# Substitutions in a nanobody against a DUF6129 domain-containing protein

The starting design is a nanobody (VHH) that sits against a DUF6129 domain-containing protein from Pseudomonadota, mainly through its CDR2 and CDR3 loops. All structures and outcomes described here are computed, and none comes from a binding measurement.

Target sequence: MISQTLLDDVVRQAEQGVLGESLLASLRSAHPGVHFTCCMDDDVVVNAKPVVERPGFNVYLVNSCDHCSVLTNDLDSASGIVLAEIIED

Starting design: EVQLVESGGGVVQPGGSLRLSCAASGFTISSYEMAWYRQAAGIERELIASISRLGILYYVDSVKGRFTISRDNSENTMYLQMNSLRAEDTGLYYCARIERRGTYEIYWGQGTLVTVSS

Folding the sequences together gives this model.
């Protein structure tokens, strides 16, 4: 379960910084028990719908059960967040 | 030289299980988004499950909880475990490699038929 307050904090921090391991370390420290991943947006699946869209990144929710991370749009079922960087060239 | 060969289709009773395989050659499956599509008679192919390069999974709601996509990188093979099969799951199942960089392209296999008898 991920709260809206947690999601809002993640978005705020991502807007202020550079997506990467330093940001992930900060998020993991602030929100233990939530799985955080950074990737490029085209490394997410083609039919994915972000829960938050921003000019430089998208945010996706996942439910991590057993050996997989399954996309979800439901905060109640979510256990992880994917921060997906958008690079336009 | 890119080839995708599906196998494992057949006739099965409602509530039954099948495991589909997609053997890939000409590329490394872990370097691409891979997907399963299905096509029922008179309907366009629909995406039902996919796995990203990073192992992020997507399922359409109608199969979520019943189907499991996976891959074995050492065998360069993707799988679809289909459980609790229903008559509406009948169709031709296609393995696909999805390329989104540059021109959006989907590379298709030839399909394997799944029939759930009712």
């Amino acid at each position: 379960m991920i709260s809206q307050t947690l999601l809002d904090d993640v978005v705020r921090q991502a807007e202020q910084g550079v997506l990467g391991e330093s940001l992930l370390a900060s998020l993991r420290s602030a929100h233990p028990g939530v799985h955080f991943t950074c990737c490029m947006d085209d490394d997410v699946v083609v039919n994915a719908k972000p829960v938050v869209e921003r000019p430089g990144f998208n945010v996706y929710l996942v439910n991590s059960c057993d050996h997989c991370s399954v996309l979800t749009n439901d905060l109640d079922s979510a256990s992880g967040i994917v921060l997906a960087e958008i690079i336009e060239d | 030289e890119v080839q995708l060969v599906e196998s494992g289709g057949g006739v099965v009773q409602p509530g039954g299980s099948l495991r589909l395989s997609c053997a890939a050659s000409g590329f490394t499956i872990s370097s691409y988004e891979m997907a399963w599509y299905r096509q029922a008679a008179g309907i366009e192919r629909e995406l039902i499950a996919s796995i990203s390069r990073l192992g992020i999974l997507y399922y359409v709601d109608s199969v979520k909880g019943r189907f499991t996509i996976s891959r074995d990188n050492s065998e360069n093979t993707m799988y679809l475990q289909m459980n609790s099969l229903r008559a509406e799951d009948t169709g031709l199942y296609y393995c696909a490699r999805i390329e989104r960089r540059g021109t959006y392209e989907i590379y298709w296999g030839q399909g394997t038929l799944v029939t759930v008898s009712s």

Residues are numbered sequentially along each chain, not by an antibody scheme.

In CDR2, the backbone of Leu57 hydrogen-bonds to the backbone of Ser69 and Leu71 in a target strand, while binder Ile56 and Tyr59 rest against target Leu71 and Val70, respectively. Binder Arg53 and Arg101 form salt bridges with Asp43 and Asp42 in an acidic helical segment of the target. The target loop that follows, from Val44 to Asn47, meets several binder residues, including Glu33, Tyr58 and Arg100. Each step modifies the baseline, meaning the best design so far, and is compared with it. Substitutions always refer to the binder.

## Step 1: Gly55Asn

Gly55 in CDR2 only grazes target Ser69. With asparagine in its place, predicted binding is improved, and the substitution enters the baseline.

Asn55 forms a backbone-to-backbone hydrogen bond with Ser69. Binder Ile56 also gains contact with target Val44, while binder Ser50 loses contact with target Val45. Since the new bond involves the main chain, asparagine probably helps by favoring a loop shape that extends the pairing with the strand.

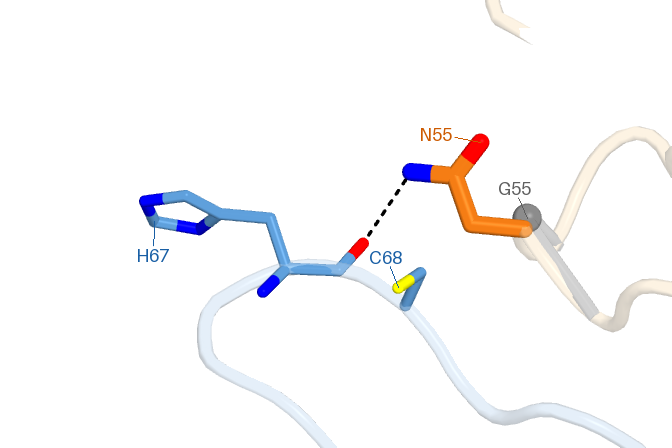
Gly55Asn is shown with the old residue in gray, the new side chain in orange, and target His67 and Cys68 in blue. Dashes in these pictures mark polar contacts in a single prediction; the discussion ignores those that don't recur across predictions.

## Step 2: Asn55Trp + Leu57Arg + Tyr104Val

Asn55 and Leu57 pair with the target strand, where Leu57 also touches Cys68 and Val70. Tyr104 in CDR3 lies against target Val46. The three substitutions reduce predicted binding and are dropped.

Arg57 and Val104 keep their predecessors' contacts. Trp55 touches Cys68 but lacks the bond to target Ser69, and binder Arg101 loses its salt bridge to target Asp42. Either loss could contribute.

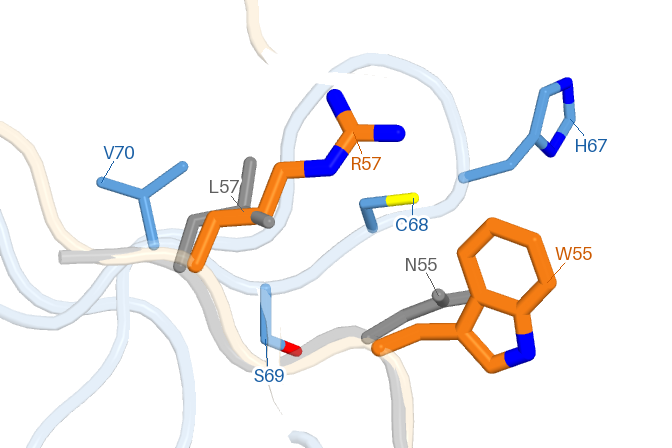
Leu57Arg and Asn55Trp appear beside target His67, Cys68, Ser69 and Val70.

## Step 3: Glu33Gly + Ile98Leu + Arg101Glu

Glu33 in CDR1 lies against target Val45 and Val46 and hydrogen-bonds to the latter's backbone. In CDR3, Ile98 touches Val46 and Arg101 forms salt bridges with target Asp42 and Asp43. Predicted binding is greatly reduced, so the baseline stands.

The variant cannot be placed reliably on the target. Glycine removes an interface side chain, and glutamate would put negative charge beside two aspartates, making both plausible causes.

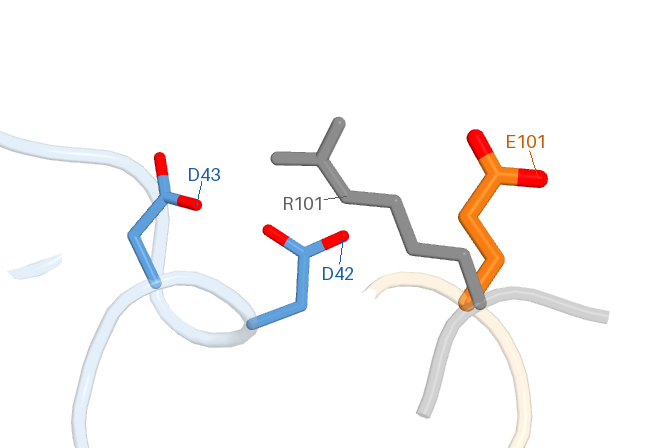
Arg101Glu is shown with target Asp42 and Asp43.

## Step 4: Leu54Ile + Leu57Ile

In CDR2, Leu54 touches target Cys39 and Asp43, and Leu57 lies over target Cys68 and Val70. Exchanging both for isoleucine improves predicted binding, and the pair is carried forward.

Both positions keep their partners, and binder Ser50 regains contact with target Val45. Isoleucine branches close to the backbone and favors extended conformations, which may suit the strand pairing at position 57, although neither substitution is tested alone.

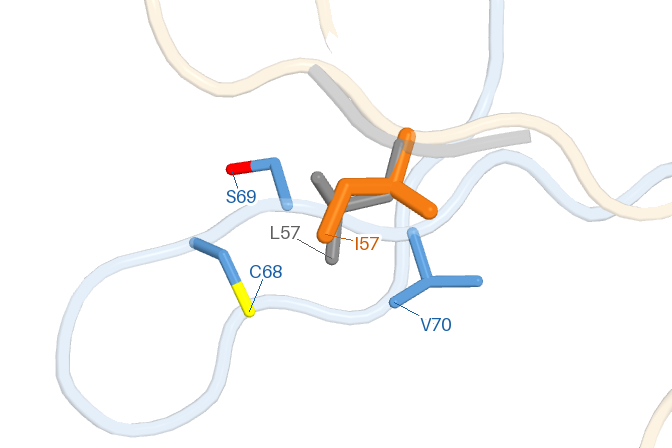
Leu57Ile appears alongside target Cys68, Ser69 and Val70.

## Step 5: Ser52Ile + Ile57Tyr + Tyr58Phe

Ser52 hydrogen-bonds to the backbone of target Asp43, and Ile57 pairs with the strand. Tyr58 touches target Val45 and Asn47 and hydrogen-bonds to the latter. This CDR2 combination brings a large reduction in predicted binding and is discarded.

No dependable bound arrangement emerges. Isoleucine cannot make serine's side-chain hydrogen bond, and added bulk at positions 52 and 57 may crowd the interface.

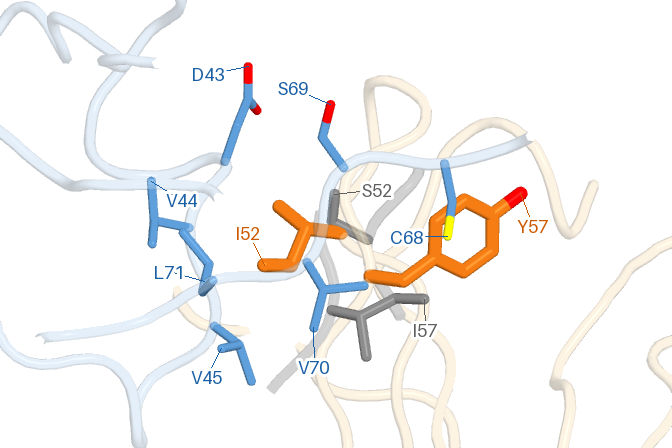
Ile57Tyr and Ser52Ile are shown with target Asp43 to Val45 and Cys68 to Leu71.

## Step 6: Arg101His

Arg101 in CDR3 forms a salt bridge with target Asp42. Histidine leaves predicted binding essentially unchanged, and arginine stays.

His101 rests against Asp42 and hydrogen-bonds to it, suggesting that a polar partner can stand in for the salt bridge here.

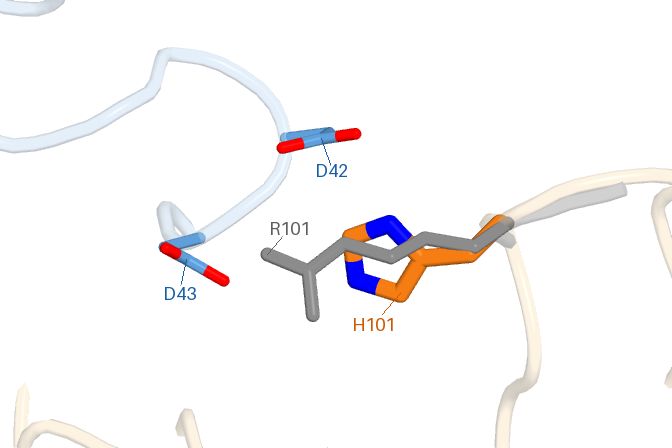
Arg101His appears next to target Asp42 and Asp43.

## Step 7: Asn55Gly + Glu99Arg + Arg100Gln

In the current baseline, Asn55 bonds to the backbone of target His67 and Ser69 and touches Cys68. Glu99 in CDR3 has no stable target contact, whereas Arg100 bonds to the backbone of target Asp42 and Val44 and touches Asp42 and Val46. Predicted binding is about the same, and the baseline is retained.

Gly55 only brushes the strand, Arg99 finds no steady partner, and Gln100 keeps just the Val44 and Val46 contacts. The contacts do not explain why these losses carry no net cost.

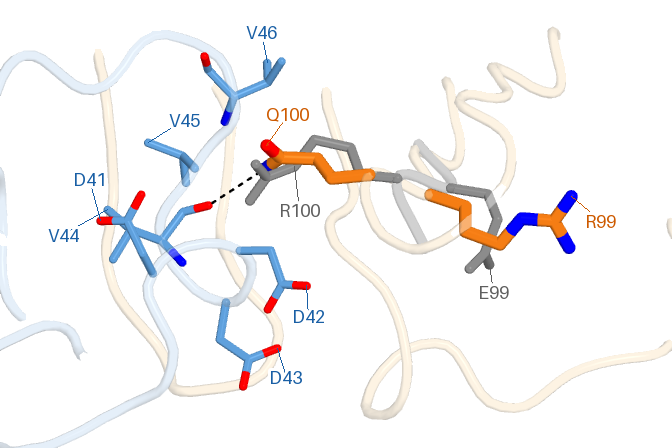
Arg100Gln and Glu99Arg are shown with target Asp41 to Val46.

## Step 8: Glu33Ser

Glu33 reaches from CDR1 to target Val45 and Val46 and bonds to the Val46 backbone. Shortening it to serine reduces predicted binding, so glutamate remains.

Ser33 has no lasting contact with the target. Binder Asn55, Ile56 and Tyr58 also lose interactions, although Arg100 gains a bond to the backbone of target Asp41. Serine is probably too short to reach the loop backbone.

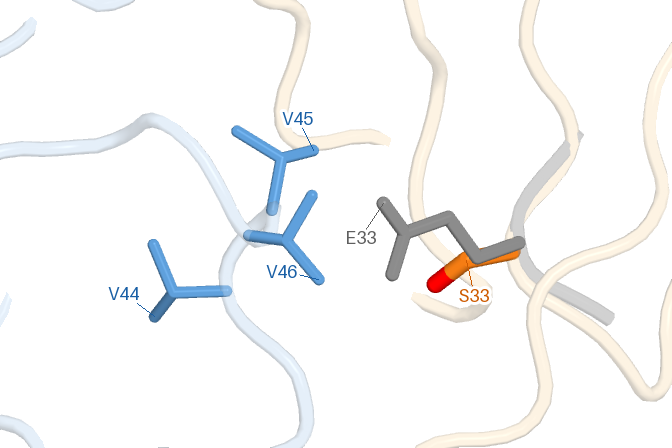
Glu33Ser appears with target Val44, Val45 and Val46.

## Step 9: Ser52Arg + Ile57Leu

Ser52 bonds to the backbone of target Asp43, and Ile57 covers target Cys68 and Val70. Predicted binding is sharply reduced, and neither substitution is kept.

The modelled complex is too uncertain to assign contacts. Leucine is accommodated at position 57 in earlier baselines, so Ser52Arg is the likelier cause. Despite the acidic residues nearby, there may be no room for arginine.

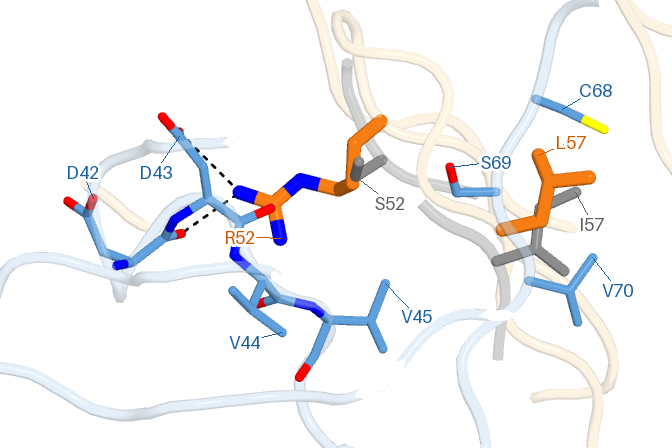
Ile57Leu and Ser52Arg are shown with target Asp42 to Val45 and Cys68 to Val70.

## Step 10: Arg100Gln

Arg100 bonds to the backbone of target Asp42 and Val44 and lies against Asp42 and Val46. With glutamine, predicted binding is effectively unchanged, and the baseline keeps arginine.

Gln100 retains only the Val46 contact, and binder Ser50 and Tyr58 lose interactions with the target loop. The hydrogen bonds of Arg100 thus appear to give little net advantage in this baseline.

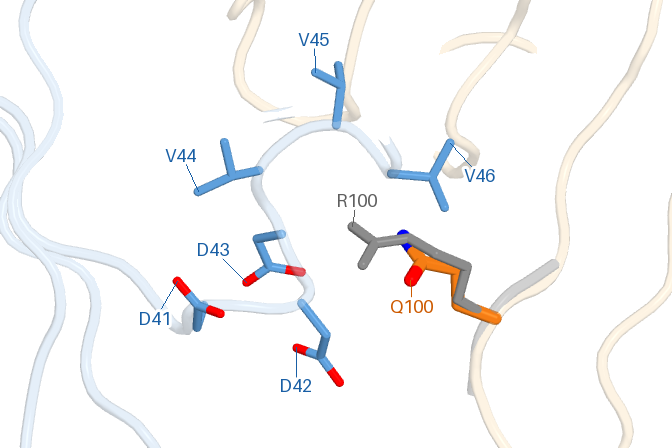
Arg100Gln appears beside target Asp41 to Val46.

## Step 11: Tyr59Ala

Tyr59 in CDR2 rests on target Val70. Predicted binding is reduced when it is cut back to alanine, and tyrosine is retained.

Ala59 no longer reaches the target. Binder Ser50 also parts from target Val45, and binder Tyr58 loses its bond to target Asn47. The ring probably contributes by covering the hydrophobic Val70 side chain.

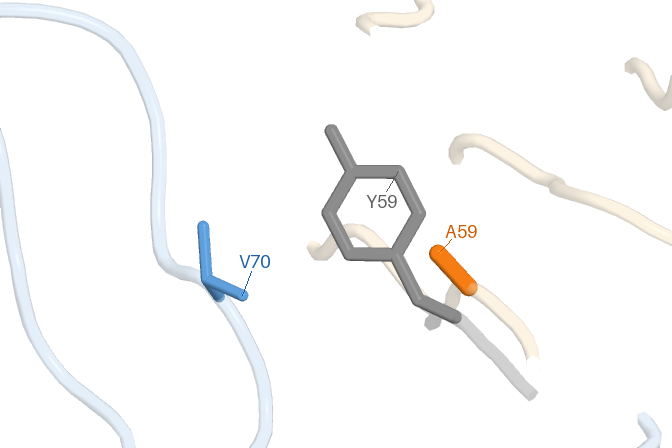
Tyr59Ala is shown with target Val70.

## Step 12: Ile29Val + Tyr58Leu

Ile29 in CDR1 has no stable target contact, while Tyr58 touches target Val45 and Asn47 and hydrogen-bonds to Asn47. The pair improves predicted binding and becomes part of the baseline.

Leu58 gives up the hydrogen bond but still touches both residues and adds target Leu71. Val29 remains out of contact. A better hydrophobic fit between Val45 and Leu71 is the likely reason, though an indirect effect of Val29 cannot be excluded.

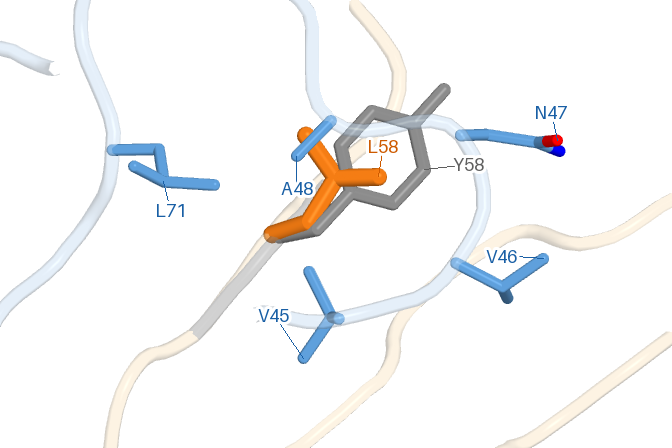
Tyr58Leu appears with target Val45 to Ala48 and Leu71.

## Step 13: Ile54Tyr + Ile56Met

Ile54 touches target Cys39 and Asp43, and Ile56 sits against the target's hydrophobic Val44, Leu71 and Val82. Predicted binding is strongly reduced, and both isoleucines stay.

Met56 keeps the same partners, but Tyr54 loses Cys39. Binder Ser52 and Lys64 lose their bonds to the backbone of target Asp43 and Leu71, respectively. The larger ring or the more flexible methionine may disturb how CDR2 is seated.

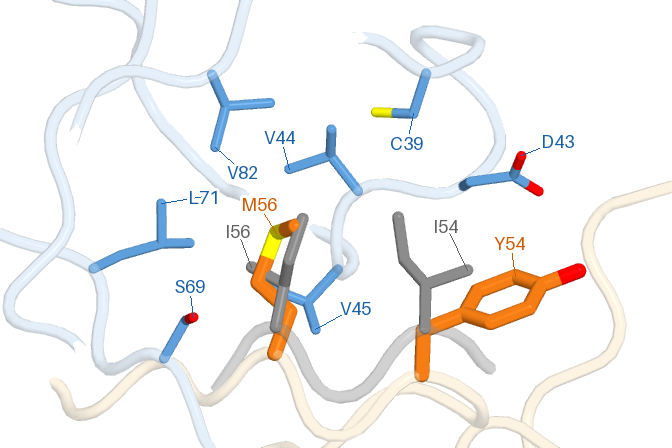
Ile56Met and Ile54Tyr are shown with target residues including Cys39, Asp43, Val44, Leu71 and Val82.

## Step 14: Ser50Asp + Ser52Asn + Arg100Trp

Ser50 in CDR2 touches target Val45. Ser52 bonds to the target backbone at Asp43, and Arg100 does so at Asp42 and Val44. Together the substitutions greatly reduce predicted binding and are set aside.

Asp50 and Asn52 both touch Val45, and Asn52 preserves the Asp43 bond. Trp100 has no steady partner, and binder Arg101 loses its salt bridge. Placing a charge against valine and loosening CDR3 from the acidic segment could each be costly.

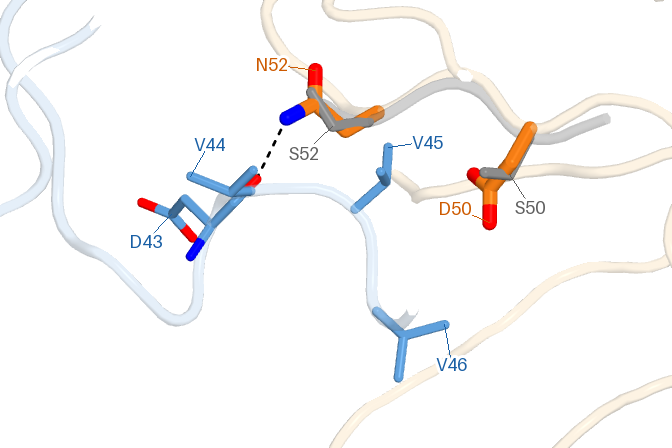
Ser52Asn and Ser50Asp appear with target Asp43 to Val46.

## Step 15: Ile57Trp

Ile57 lies over target Cys68 and Val70 and makes backbone bonds with Ser69 and Leu71. Tryptophan causes a large reduction in predicted binding, leaving the baseline as it is.

Trp57 keeps these interactions and adds target His67. However, binder Asn55 loses its bonds to His67 and Ser69, and binder Ile56 loses target Val44. The bulky ring seems to gain contact at the expense of its neighbors.

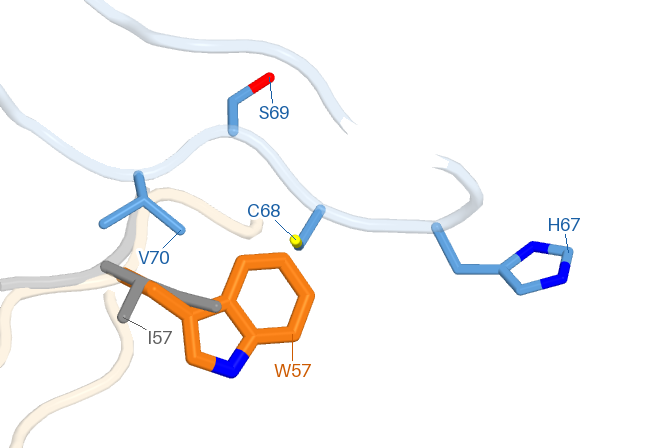
Ile57Trp is shown beside target His67 to Val70.

## Step 16: Tyr104Phe

Tyr104 in CDR3 makes only marginal contact with target Val46 in this baseline. Removing its hydroxyl leaves predicted binding about the same, and tyrosine stays.

Phe104 has no stable contact, and binder Ile54 loses contact with target Asp43. The hydroxyl appears to contribute little.

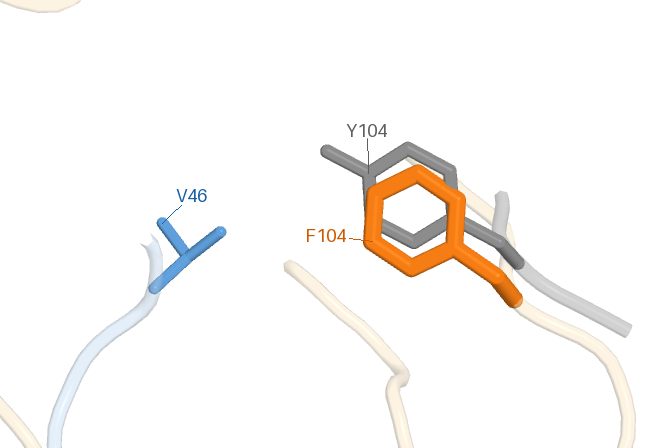
Tyr104Phe appears with target Val46.

## Step 17: Ser31Asp + Gly102Pro + Thr103Arg

Ser31 in CDR1 and Gly102 and Thr103 in CDR3 all lack steady contact with the target. Predicted binding is improved, and all three substitutions are carried forward.

The new residues also stay out of contact. Binder Arg100, however, trades its bond to the backbone of target Asp42 for a salt bridge with that residue and adds a bond to the backbone of target Val45. Binder Tyr104 settles against target Val46. The effect is probably indirect, perhaps through proline restricting the shape of CDR3, but no substitution is isolated.

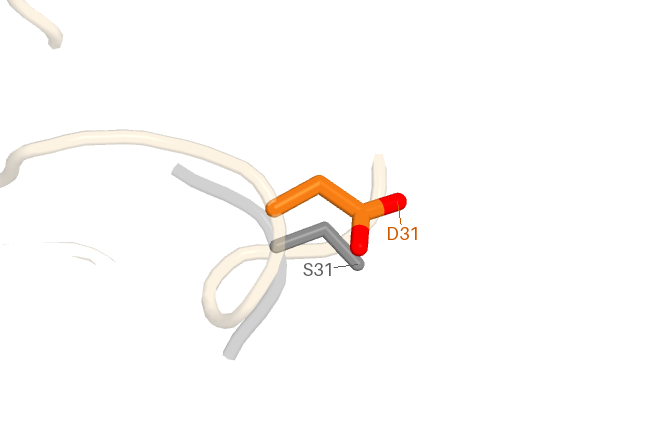
Ser31Asp is shown with no target residue near enough to be drawn.

## Step 18: Asn55Gly + Leu58Tyr

Asn55 engages target His67, Cys68 and Ser69, and Leu58 touches target Val45, Asn47 and Leu71. Restoring both starting residues reduces predicted binding, so the baseline holds.

Gly55 merely skims Ser69, Tyr58 lacks the Leu71 contact, and binder Arg100 reverts to its earlier bonding. The result agrees with steps 1 and 12 and suggests that these strand contacts matter.

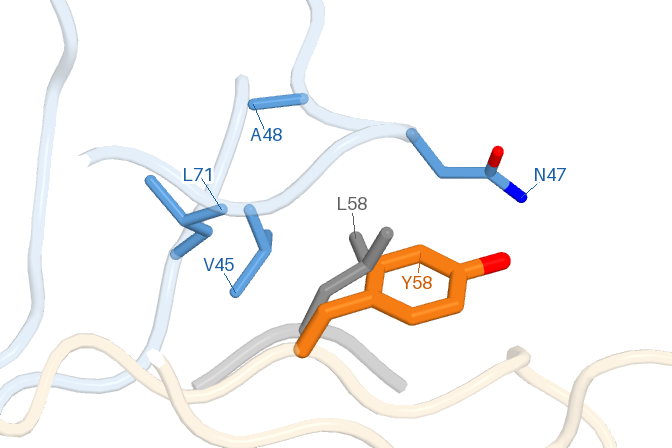
Leu58Tyr appears with target Val45, Asn47, Ala48 and Leu71.

## Step 19: Tyr104Phe

Tyr104 now rests against target Val46. Predicted binding is essentially unchanged with phenylalanine, and the substitution is not adopted.

Phe104 keeps the Val46 contact, which suggests that the ring supplies it without help from the hydroxyl.

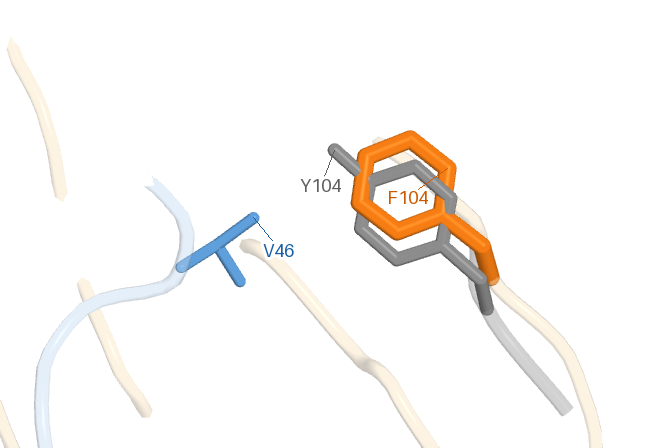
Tyr104Phe is shown next to target Val46.

## The final design

The best design is the baseline from step 17, carrying Ile29Val + Ser31Asp + Leu54Ile + Gly55Asn + Leu57Ile + Tyr58Leu + Gly102Pro + Thr103Arg. Its predicted binding is greatly improved over the start, and its interface is modelled with confidence.

Final sequence: EVQLVESGGGVVQPGGSLRLSCAASGFTVSDYEMAWYRQAAGIERELIASISRINIILYVDSVKGRFTISRDNSENTMYLQMNSLRAEDTGLYYCARIERRPRYEIYWGQGTLVTVSS

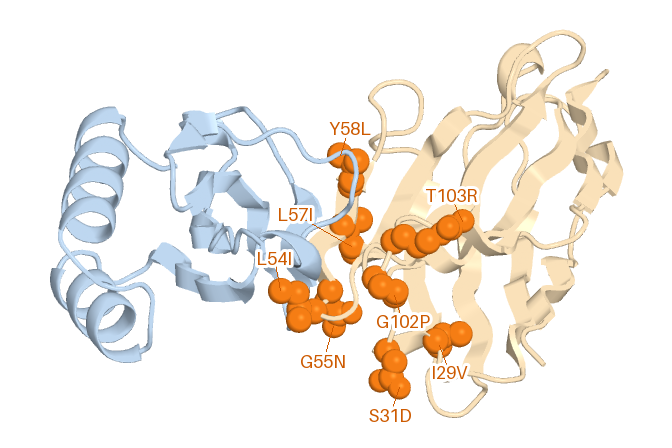
The whole final complex shows the target in pale blue and the binder in pale orange, with side chains that differ from the start as orange spheres.

## What this target wants from a binder

The predictions favor a CDR2 that pairs with the backbone of target Ser69 and Leu71 through binder positions 55 and 57. Asparagine is preferred at 55, although one combination tolerates glycine. Around this pairing, they favor medium-sized aliphatic side chains, with isoleucine at 54, 56 and 57 and leucine at 58, along with the Tyr59 ring over target Val70.

At the target's loop and acidic segment, the favored binder has Glu33, long enough to bond to the backbone of target Val46, and a small Ser52 bonded to the backbone of target Asp43. Binder Arg53, Arg100 and Arg101 complement the aspartates, though glutamine at 100 or histidine at 101 serves about as well where tested. Position 104 accepts tyrosine or phenylalanine, and substitutions outside the contact surface may help by positioning CDR3.

The predictions argue directly against tryptophan at 57, serine at 33 and alanine at 59. On evidence from combined substitutions only, they also disfavor larger residues at 52, bulky aromatics at 54 or 55, and negative charge at 50 or 101.